The target is an Smr domain-containing protein from Mycena.

Target sequence: MCTSAHEAHNLRKKDGEIDVHGLFVPEAIKKVTTALQTAILDGRKDLRVIVGKGLHSKDNRPRLRPEIMKEMERQNIPCHIHASNAGVLILTVPS

Starting binder sequence: PEEELERLAREIFSKMSPEELAALERALKQAMLRIFNRIMEIGRKKGGASKEERRALEREYAKLLMERRIYNEMVRLIREEQERREAQ

Predicted structure:
Amino acid sequence: MCTSAHEAHNLRKKDGEIDVHGLFVPEAIKKVTTALQTAILDGRKDLRVIVGKGLHSKDNRPRLRPEIMKEMERQNIPCHIHASNAGVLILTVPS
Amino acid sequence: PEEELERLAREIFSKMSPEELAALERALKQAMLRIFNRIMEIGRKKGGASKEERRALEREYAKLLMERRIYNEMVRLIREEQERREAQ
């Protein structure tokens, strides 16, 4: 279930940043894709994705950081972990 | 060649109204978005594609990358013109 409150919060994109912590992997990937689309329309060069610092996923769920990085690699979208915050990914907006 | 095309584009943009420049910038960004979505679709389709289908998708991908580069360069030049006007 995707809540309207979570979507509304992420539409506040002041710094080219979205927060996907706590989401299931498929929902997180959809939000990242939508945010990349918005970043293209806004002419941004980078997108910051807050994935959280959780060392353990909830029962039987894959961790967000490795799964998002894997998907970005598959799609040839450059992605790296923020140098000073392992709970944040930096994606290069395609240009 | 690229320098000449860039110079010509700057000349064209310098003659456009603020409204025309904004509309062109929006159109170029929408084109870049369509390219992004198509590139994502190509990536999904290649996994199950025949050898011939994969080659066709790869040719389309190369064309899309070239088009994206051109559109992004035009957006950059439009923004430069807008900034030039704002500095006056």

All structures and binding effects described here are computed predictions, and none has been measured.

The first mutant puts tyrosine in place of Lys29, on the binder's second helix. The lysine lies against the target's Leu41 and hydrogen bonds to its backbone. This mutation is predicted to diminish binding greatly, so the starting design remains the reference, the best design so far. The mutant cannot be placed reliably on the target. A rigid ring may be unable to follow the path of lysine's flexible, positively charged chain.

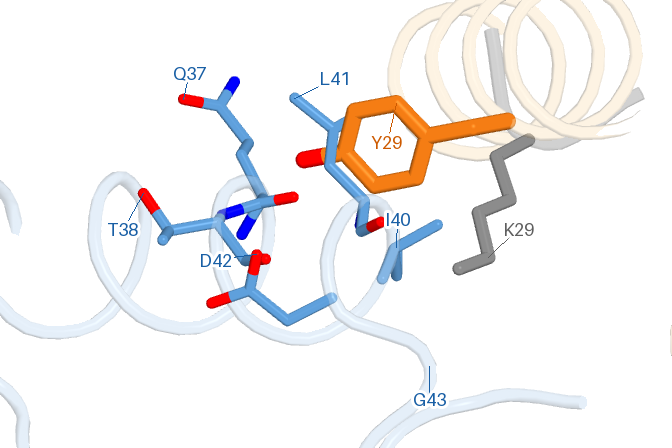
Tyrosine in place of Lys29, overlaid on the reference pose near the target's Leu41 and Asp42, with the old side chain gray, the new one orange and target residues blue. Here and below, any dashes link polar atoms that lie close in one sampled model; only those that persist from model to model count as bonds in the text.

Next comes leucine in place of Met40, a second-helix residue that rests against the target's Gln75. The mutant comes out far behind in the prediction. Leucine still reaches Gln75, but the binder's Arg68 loses both its packing and its hydrogen bond with the target's Ser95. A branched side chain may shift how the binder sits, with effects some distance away.

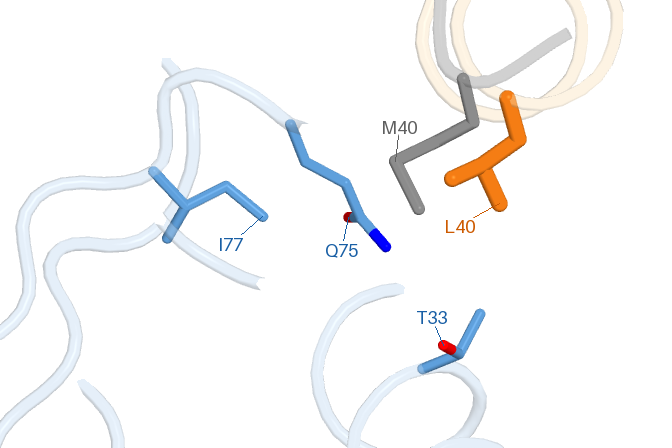
Leucine in place of Met40, with the target's Thr33, Gln75 and Ile77.

The binder's Phe36, also on the second helix, nestles among the target's Leu36, Gln37, Ile40 and Pro94. With tyrosine in its place, the design is a much poorer predicted binder, and its position on the target is uncertain. Tyrosine adds only a hydroxyl, which probably finds neither room nor a hydrogen-bonding partner in this largely nonpolar patch.

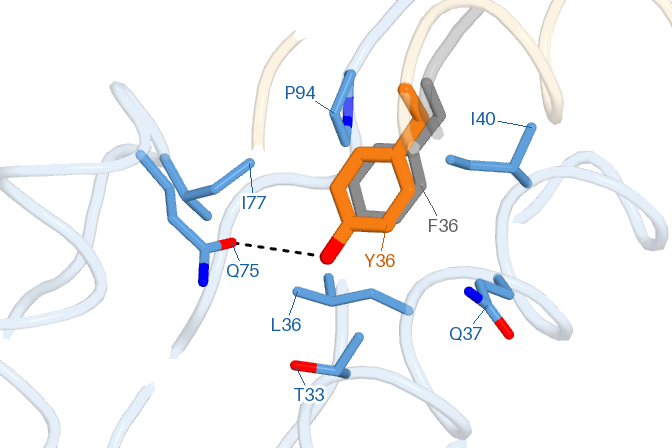
Tyrosine in place of Phe36, with the target's Leu36, Gln37, Ile40 and Pro94.

Leucine in place of Phe36 presents a smaller hydrophobic group to the same patch. By the score, this mutant is far inferior. Leucine touches the same target residues, yet the binder's Arg68 loses its contact with the target's Pro94 and its hydrogen bond to the Ser95 backbone. Touching the same neighbors need not mean filling the same space, and the full ring may be needed to seat the binder.

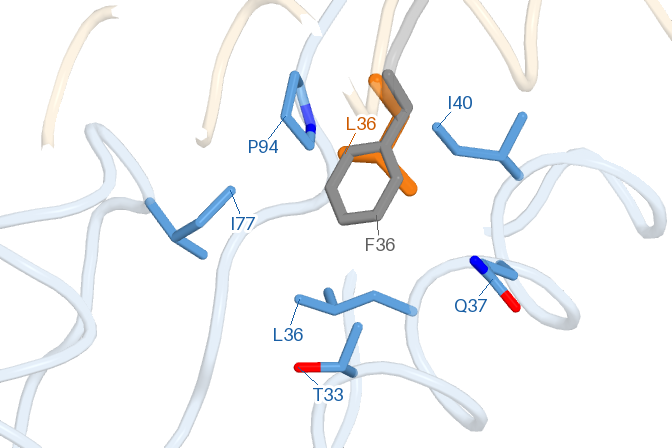
Leucine in place of Phe36, with the target's Leu36, Ile40 and Pro94.

Farther along the second helix, aspartate goes in place of Arg44, which only grazes the target's Gln75. This mutation is predicted to boost binding, and the mutant becomes the reference. Asp44 forms a salt bridge with the target's Arg74. The likely benefit is that a positive charge near that arginine gives way to a negative one placed to pair with it.

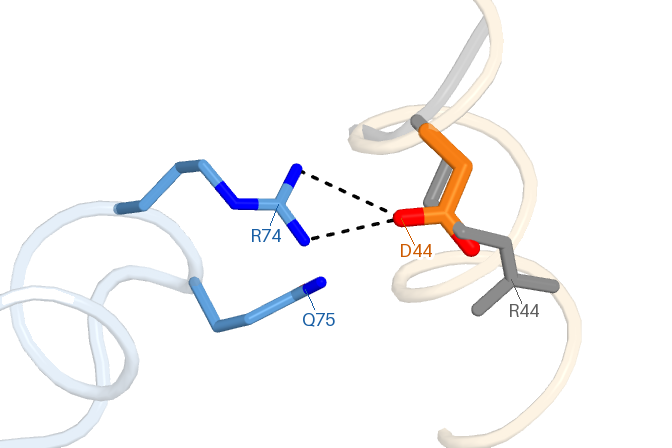
Aspartate in place of Arg44, with the target's Arg74 and Gln75.

With Asp44 carried forward, the binder's Met40 touches the target's Thr33 as well as Gln75. Threonine in place of Met40 gives a far poorer predicted binder, with no dependable docking arrangement. Threonine is short, polar and branched next to the backbone, so it probably cannot span the gap that methionine fills.

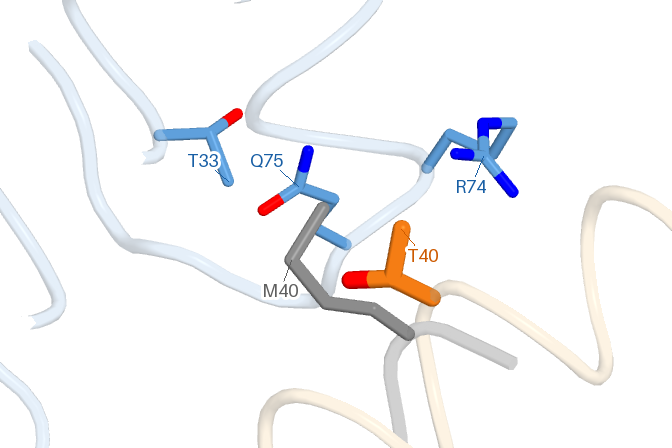
Threonine in place of Met40, with the target's Thr33, Arg74 and Gln75.

Phenylalanine in place of Met40 brings a larger side chain to the space by the target's Thr33 and Gln75. The prediction puts it far behind the reference and leaves the complex unresolved. Since leucine also fares badly, hydrophobicity alone seems insufficient here, and methionine's slender, bendable shape may be what fits.

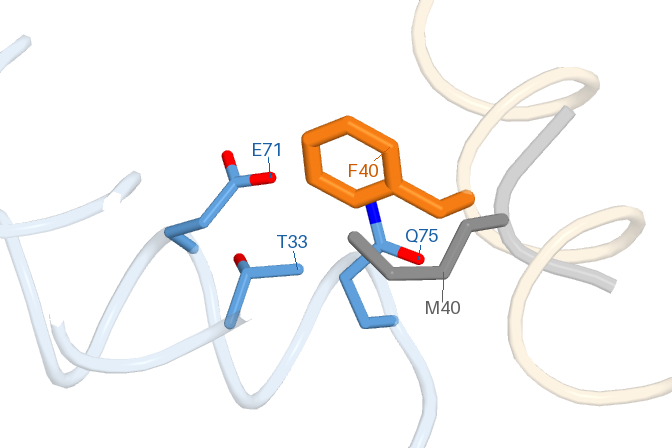
Phenylalanine in place of Met40, with the target's Thr33, Glu71 and Gln75.

The binder's Leu33, one helical turn before Phe36, sits against the target's Gln37 and Leu41. Isoleucine in its place is predicted to diminish binding sharply, and no trustworthy pose emerges. The two residues have the same atoms, but isoleucine branches closer to the backbone, which may spoil the fit and is somewhat less favorable in a helix.

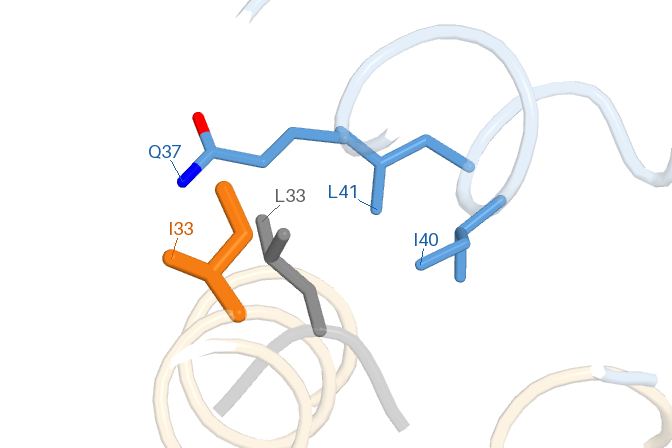
Isoleucine in place of Leu33, with the target's Gln37, Ile40 and Leu41.

Aspartate in place of Asn37 alters the second-helix residue that hydrogen bonds to the target's Gln37. The mutant is greatly inferior by the score, and its binding mode is unclear. Asparagine's amide can both donate and accept hydrogen bonds, whereas aspartate's carboxylate only accepts. Losing the donor, or bringing an unpaired charge into the interface, could account for the result.

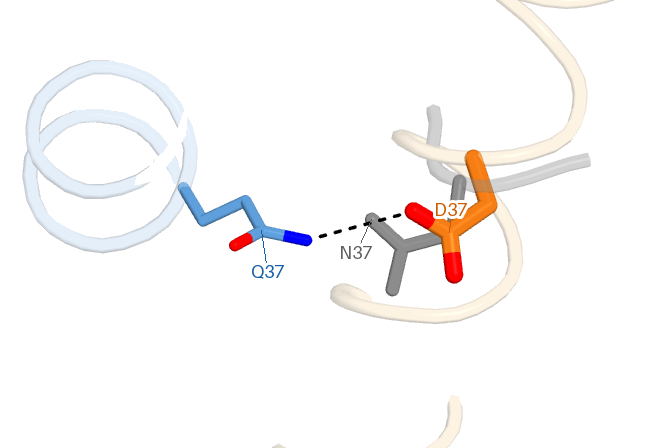
Aspartate in place of Asn37, with the target's Gln37.

On the binder's third helix, Arg68 lies along Pro94 and Ser95 at the target's C-terminus. Putting alanine in its place leaves the design far behind in the prediction, without a well-defined position on the target. A methyl group presumably cannot reach that tail, so the third helix would lose an anchor.

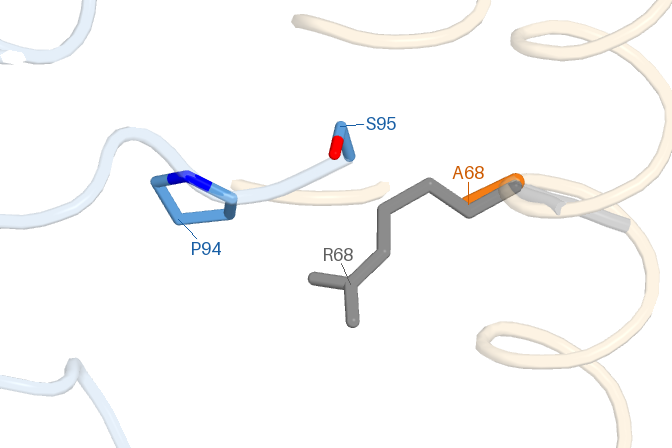
Alanine in place of Arg68, overlaid on the reference pose by the target's Pro94 and Ser95.

In the current reference, the binder's Phe36 contacts the target's Thr33 along with Leu36, Gln37, Ile40 and Pro94. Glutamate in place of Phe36 makes a much poorer predicted binder that cannot be docked with confidence. The mutation removes the ring and would push a charge into nonpolar surroundings, where little is likely to repay the cost of shedding its water.

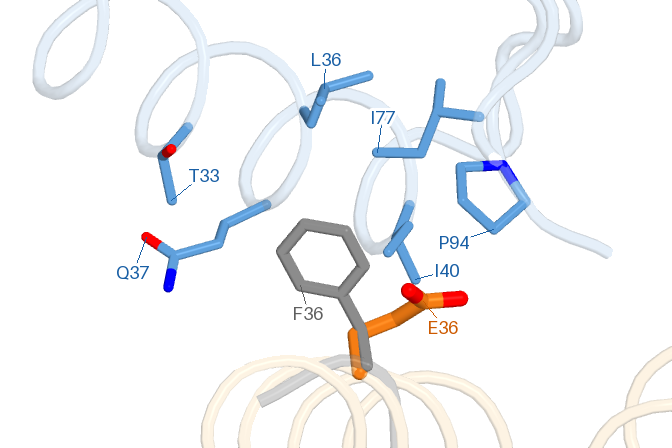
Glutamate in place of Phe36, overlaid on the reference pose among the target's Leu36, Ile40 and Pro94.

Another mutant has tyrosine in place of Met40, the binder's contact with the target's Thr33 and Gln75. Predicted binding is greatly diminished, and the modelled arrangement is unreliable. The hydroxyl could in principle pair with these polar neighbors, but the ring probably fits no better than phenylalanine's.

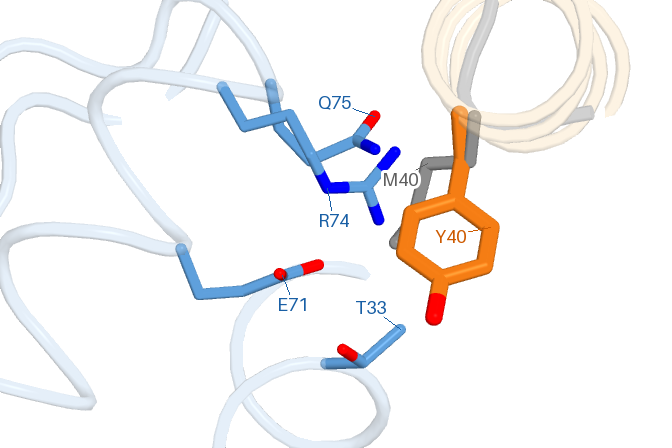
Tyrosine in place of Met40, with the target's Thr33, Arg74 and Gln75.

Leucine in place of Phe36 now returns with Asp44 present, again replacing the ring that lies by the target's Leu36, Ile40 and Pro94. It comes out far behind in the prediction, this time with no settled pose. The salt bridge available at binder position 44 apparently cannot make up for the missing ring.

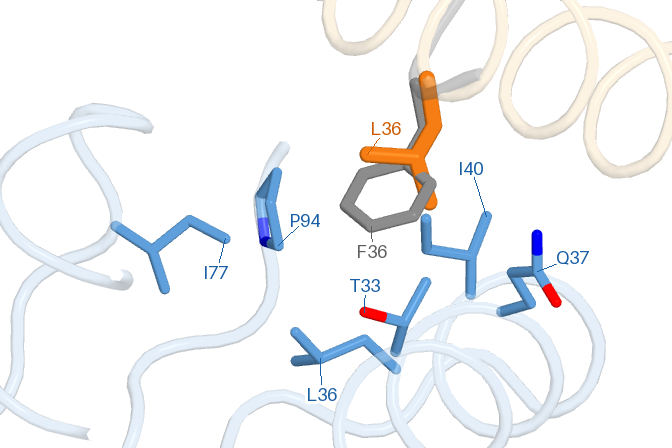
Leucine in place of Phe36, overlaid on the reference pose among the target's Thr33, Leu36, Ile40 and Pro94.

Threonine in place of Leu33 sets a smaller, polar residue opposite the target's Gln37 and Leu41, both of which the leucine touches. The score rates this mutant far inferior, and its placement is doubtful. Threonine shares isoleucine's early branch and offers less nonpolar surface, so it probably covers Leu41 poorly.

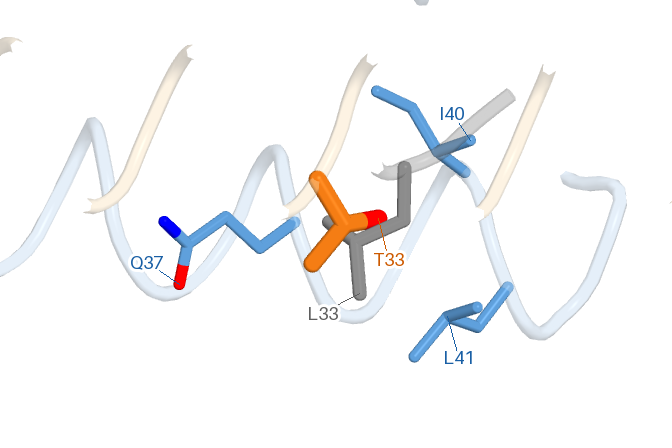
Threonine in place of Leu33, with the target's Gln37, Ile40 and Leu41.

The binder's Lys29 still leans on the target's Leu41 in this reference, though without the backbone hydrogen bond. Glutamate in its place is predicted to diminish binding severely, and no convincing complex forms. The shorter chain offers less surface to Leu41, and its negative charge may be repelled by the target's nearby Asp42 and backbone carbonyls.

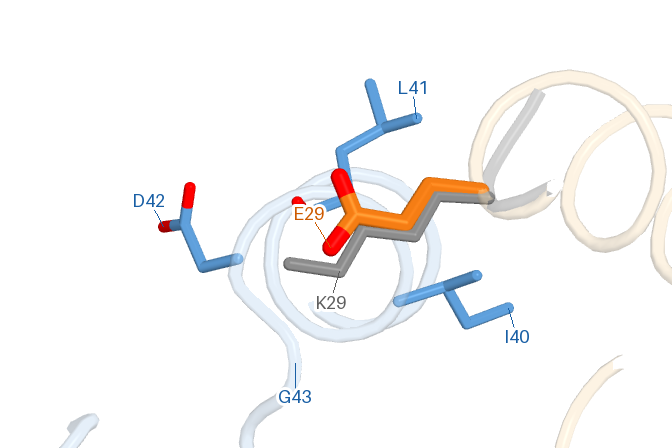
Glutamate in place of Lys29, overlaid on the reference pose near the target's Leu41 and Asp42.

Methionine in place of Leu33 keeps a hydrophobic residue at the contact with the target's Gln37 and Leu41. The result is a far poorer predicted binder of uncertain orientation. Methionine suits helices well, so helix stability alone is unlikely to explain the losses at this position. Leucine's particular shape seems to matter.

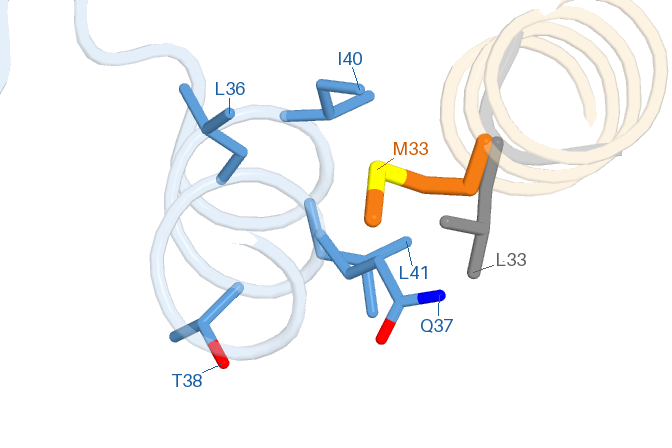
Methionine in place of Leu33, overlaid on the reference pose by the target's Gln37, Ile40 and Leu41.

Glutamate in place of Asp44 lengthens by one carbon the side chain that forms the salt bridge with the target's Arg74. In the prediction, this mutant falls far behind. The salt bridge disappears and Glu44 merely brushes the target's Gln75, although the binder's Lys29 regains its hydrogen bond to the target's Leu41 backbone. Negative charge evidently helps only when the side chain's length places it well.

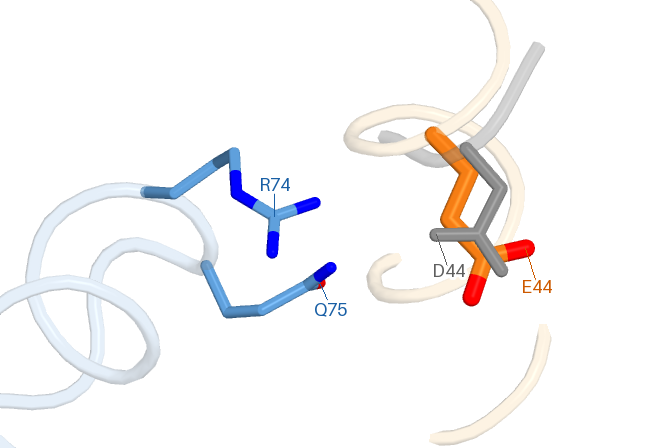
Glutamate in place of Asp44, with the target's Arg74 and Gln75.

Arginine in place of Lys29 keeps a long, positive side chain where the lysine meets the target's Leu41. This mutant is superior by the score and becomes the reference. Arg29 also lies against Leu41, and the backbone of the binder's Met40 gains a hydrogen bond to the target's Gln75. The contacts at binder position 29 do not explain the gain, though a small shift in how the helix sits might.

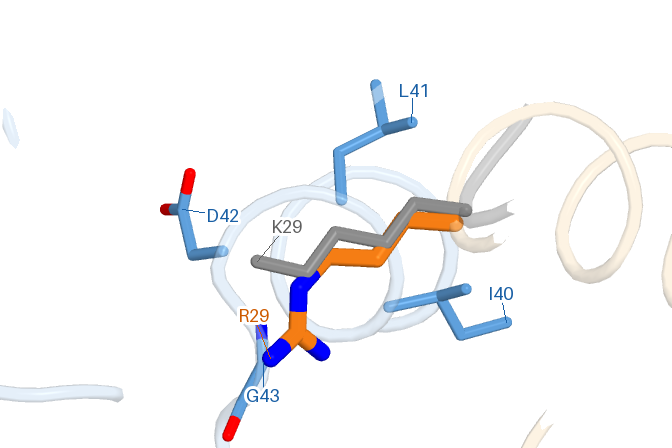
Arginine in place of Lys29, with the target's Ile40, Leu41 and Asp42.

The best design overall carries both Arg29 and Asp44. It is a far better predicted binder than the starting design, and its interface is modelled with confidence.

Final binder sequence: PEEELERLAREIFSKMSPEELAALERALRQAMLRIFNRIMEIGDKKGGASKEERRALEREYAKLLMERRIYNEMVRLIREEQERREAQ

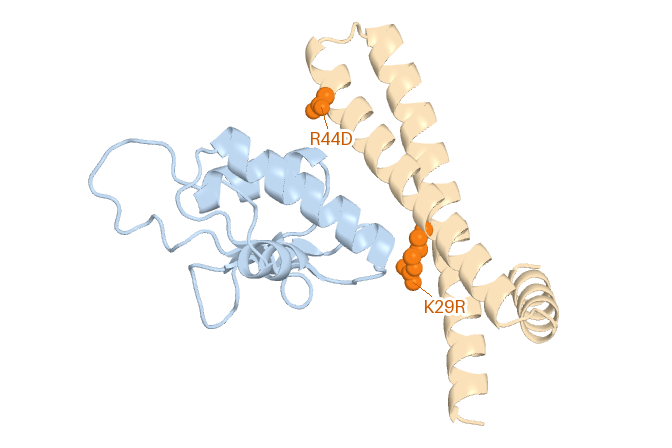
The final complex, with the target pale blue, the binder pale orange and the mutated side chains, Arg29 and Asp44, as orange spheres.

Against this target, the predictions favor a closely fitted second helix. At its center is the binder's Phe36, whose unadorned ring meets the target's Thr33, Leu36, Gln37, Ile40 and Pro94. On either side, they favor leucine at binder position 33 against the target's Gln37 and Leu41, and flexible methionine at binder position 40 against the target's Gln75. The binder's Asn37 supplies a neutral amide to pair with the target's Gln37.

Toward the edges, the preferred residues are a long, positive side chain at binder position 29, ideally arginine, and a short aspartate at binder position 44, which pairs with the target's Arg74 despite the like charge of nearby Glu71. From the third helix, Arg68 reaches the target's Pro94 and Ser95. The final model also has the binder's Met32 and Asn72 touching Ser95, its Tyr61 hydrogen bonded to the target's Asn76, and its Gly43 backbone bonded to the target's Arg74, though none of these was tested by mutation.

The predictions argue against negative charge at binder positions 29, 36 and 37, aromatic rings at 29 and 40, and trimming Arg68 to alanine. They also warn against assuming that a similar residue will do. Tyrosine or leucine at binder position 36, isoleucine or methionine at 33, leucine at 40 and glutamate at 44 all look conservative, yet each carries a large predicted cost.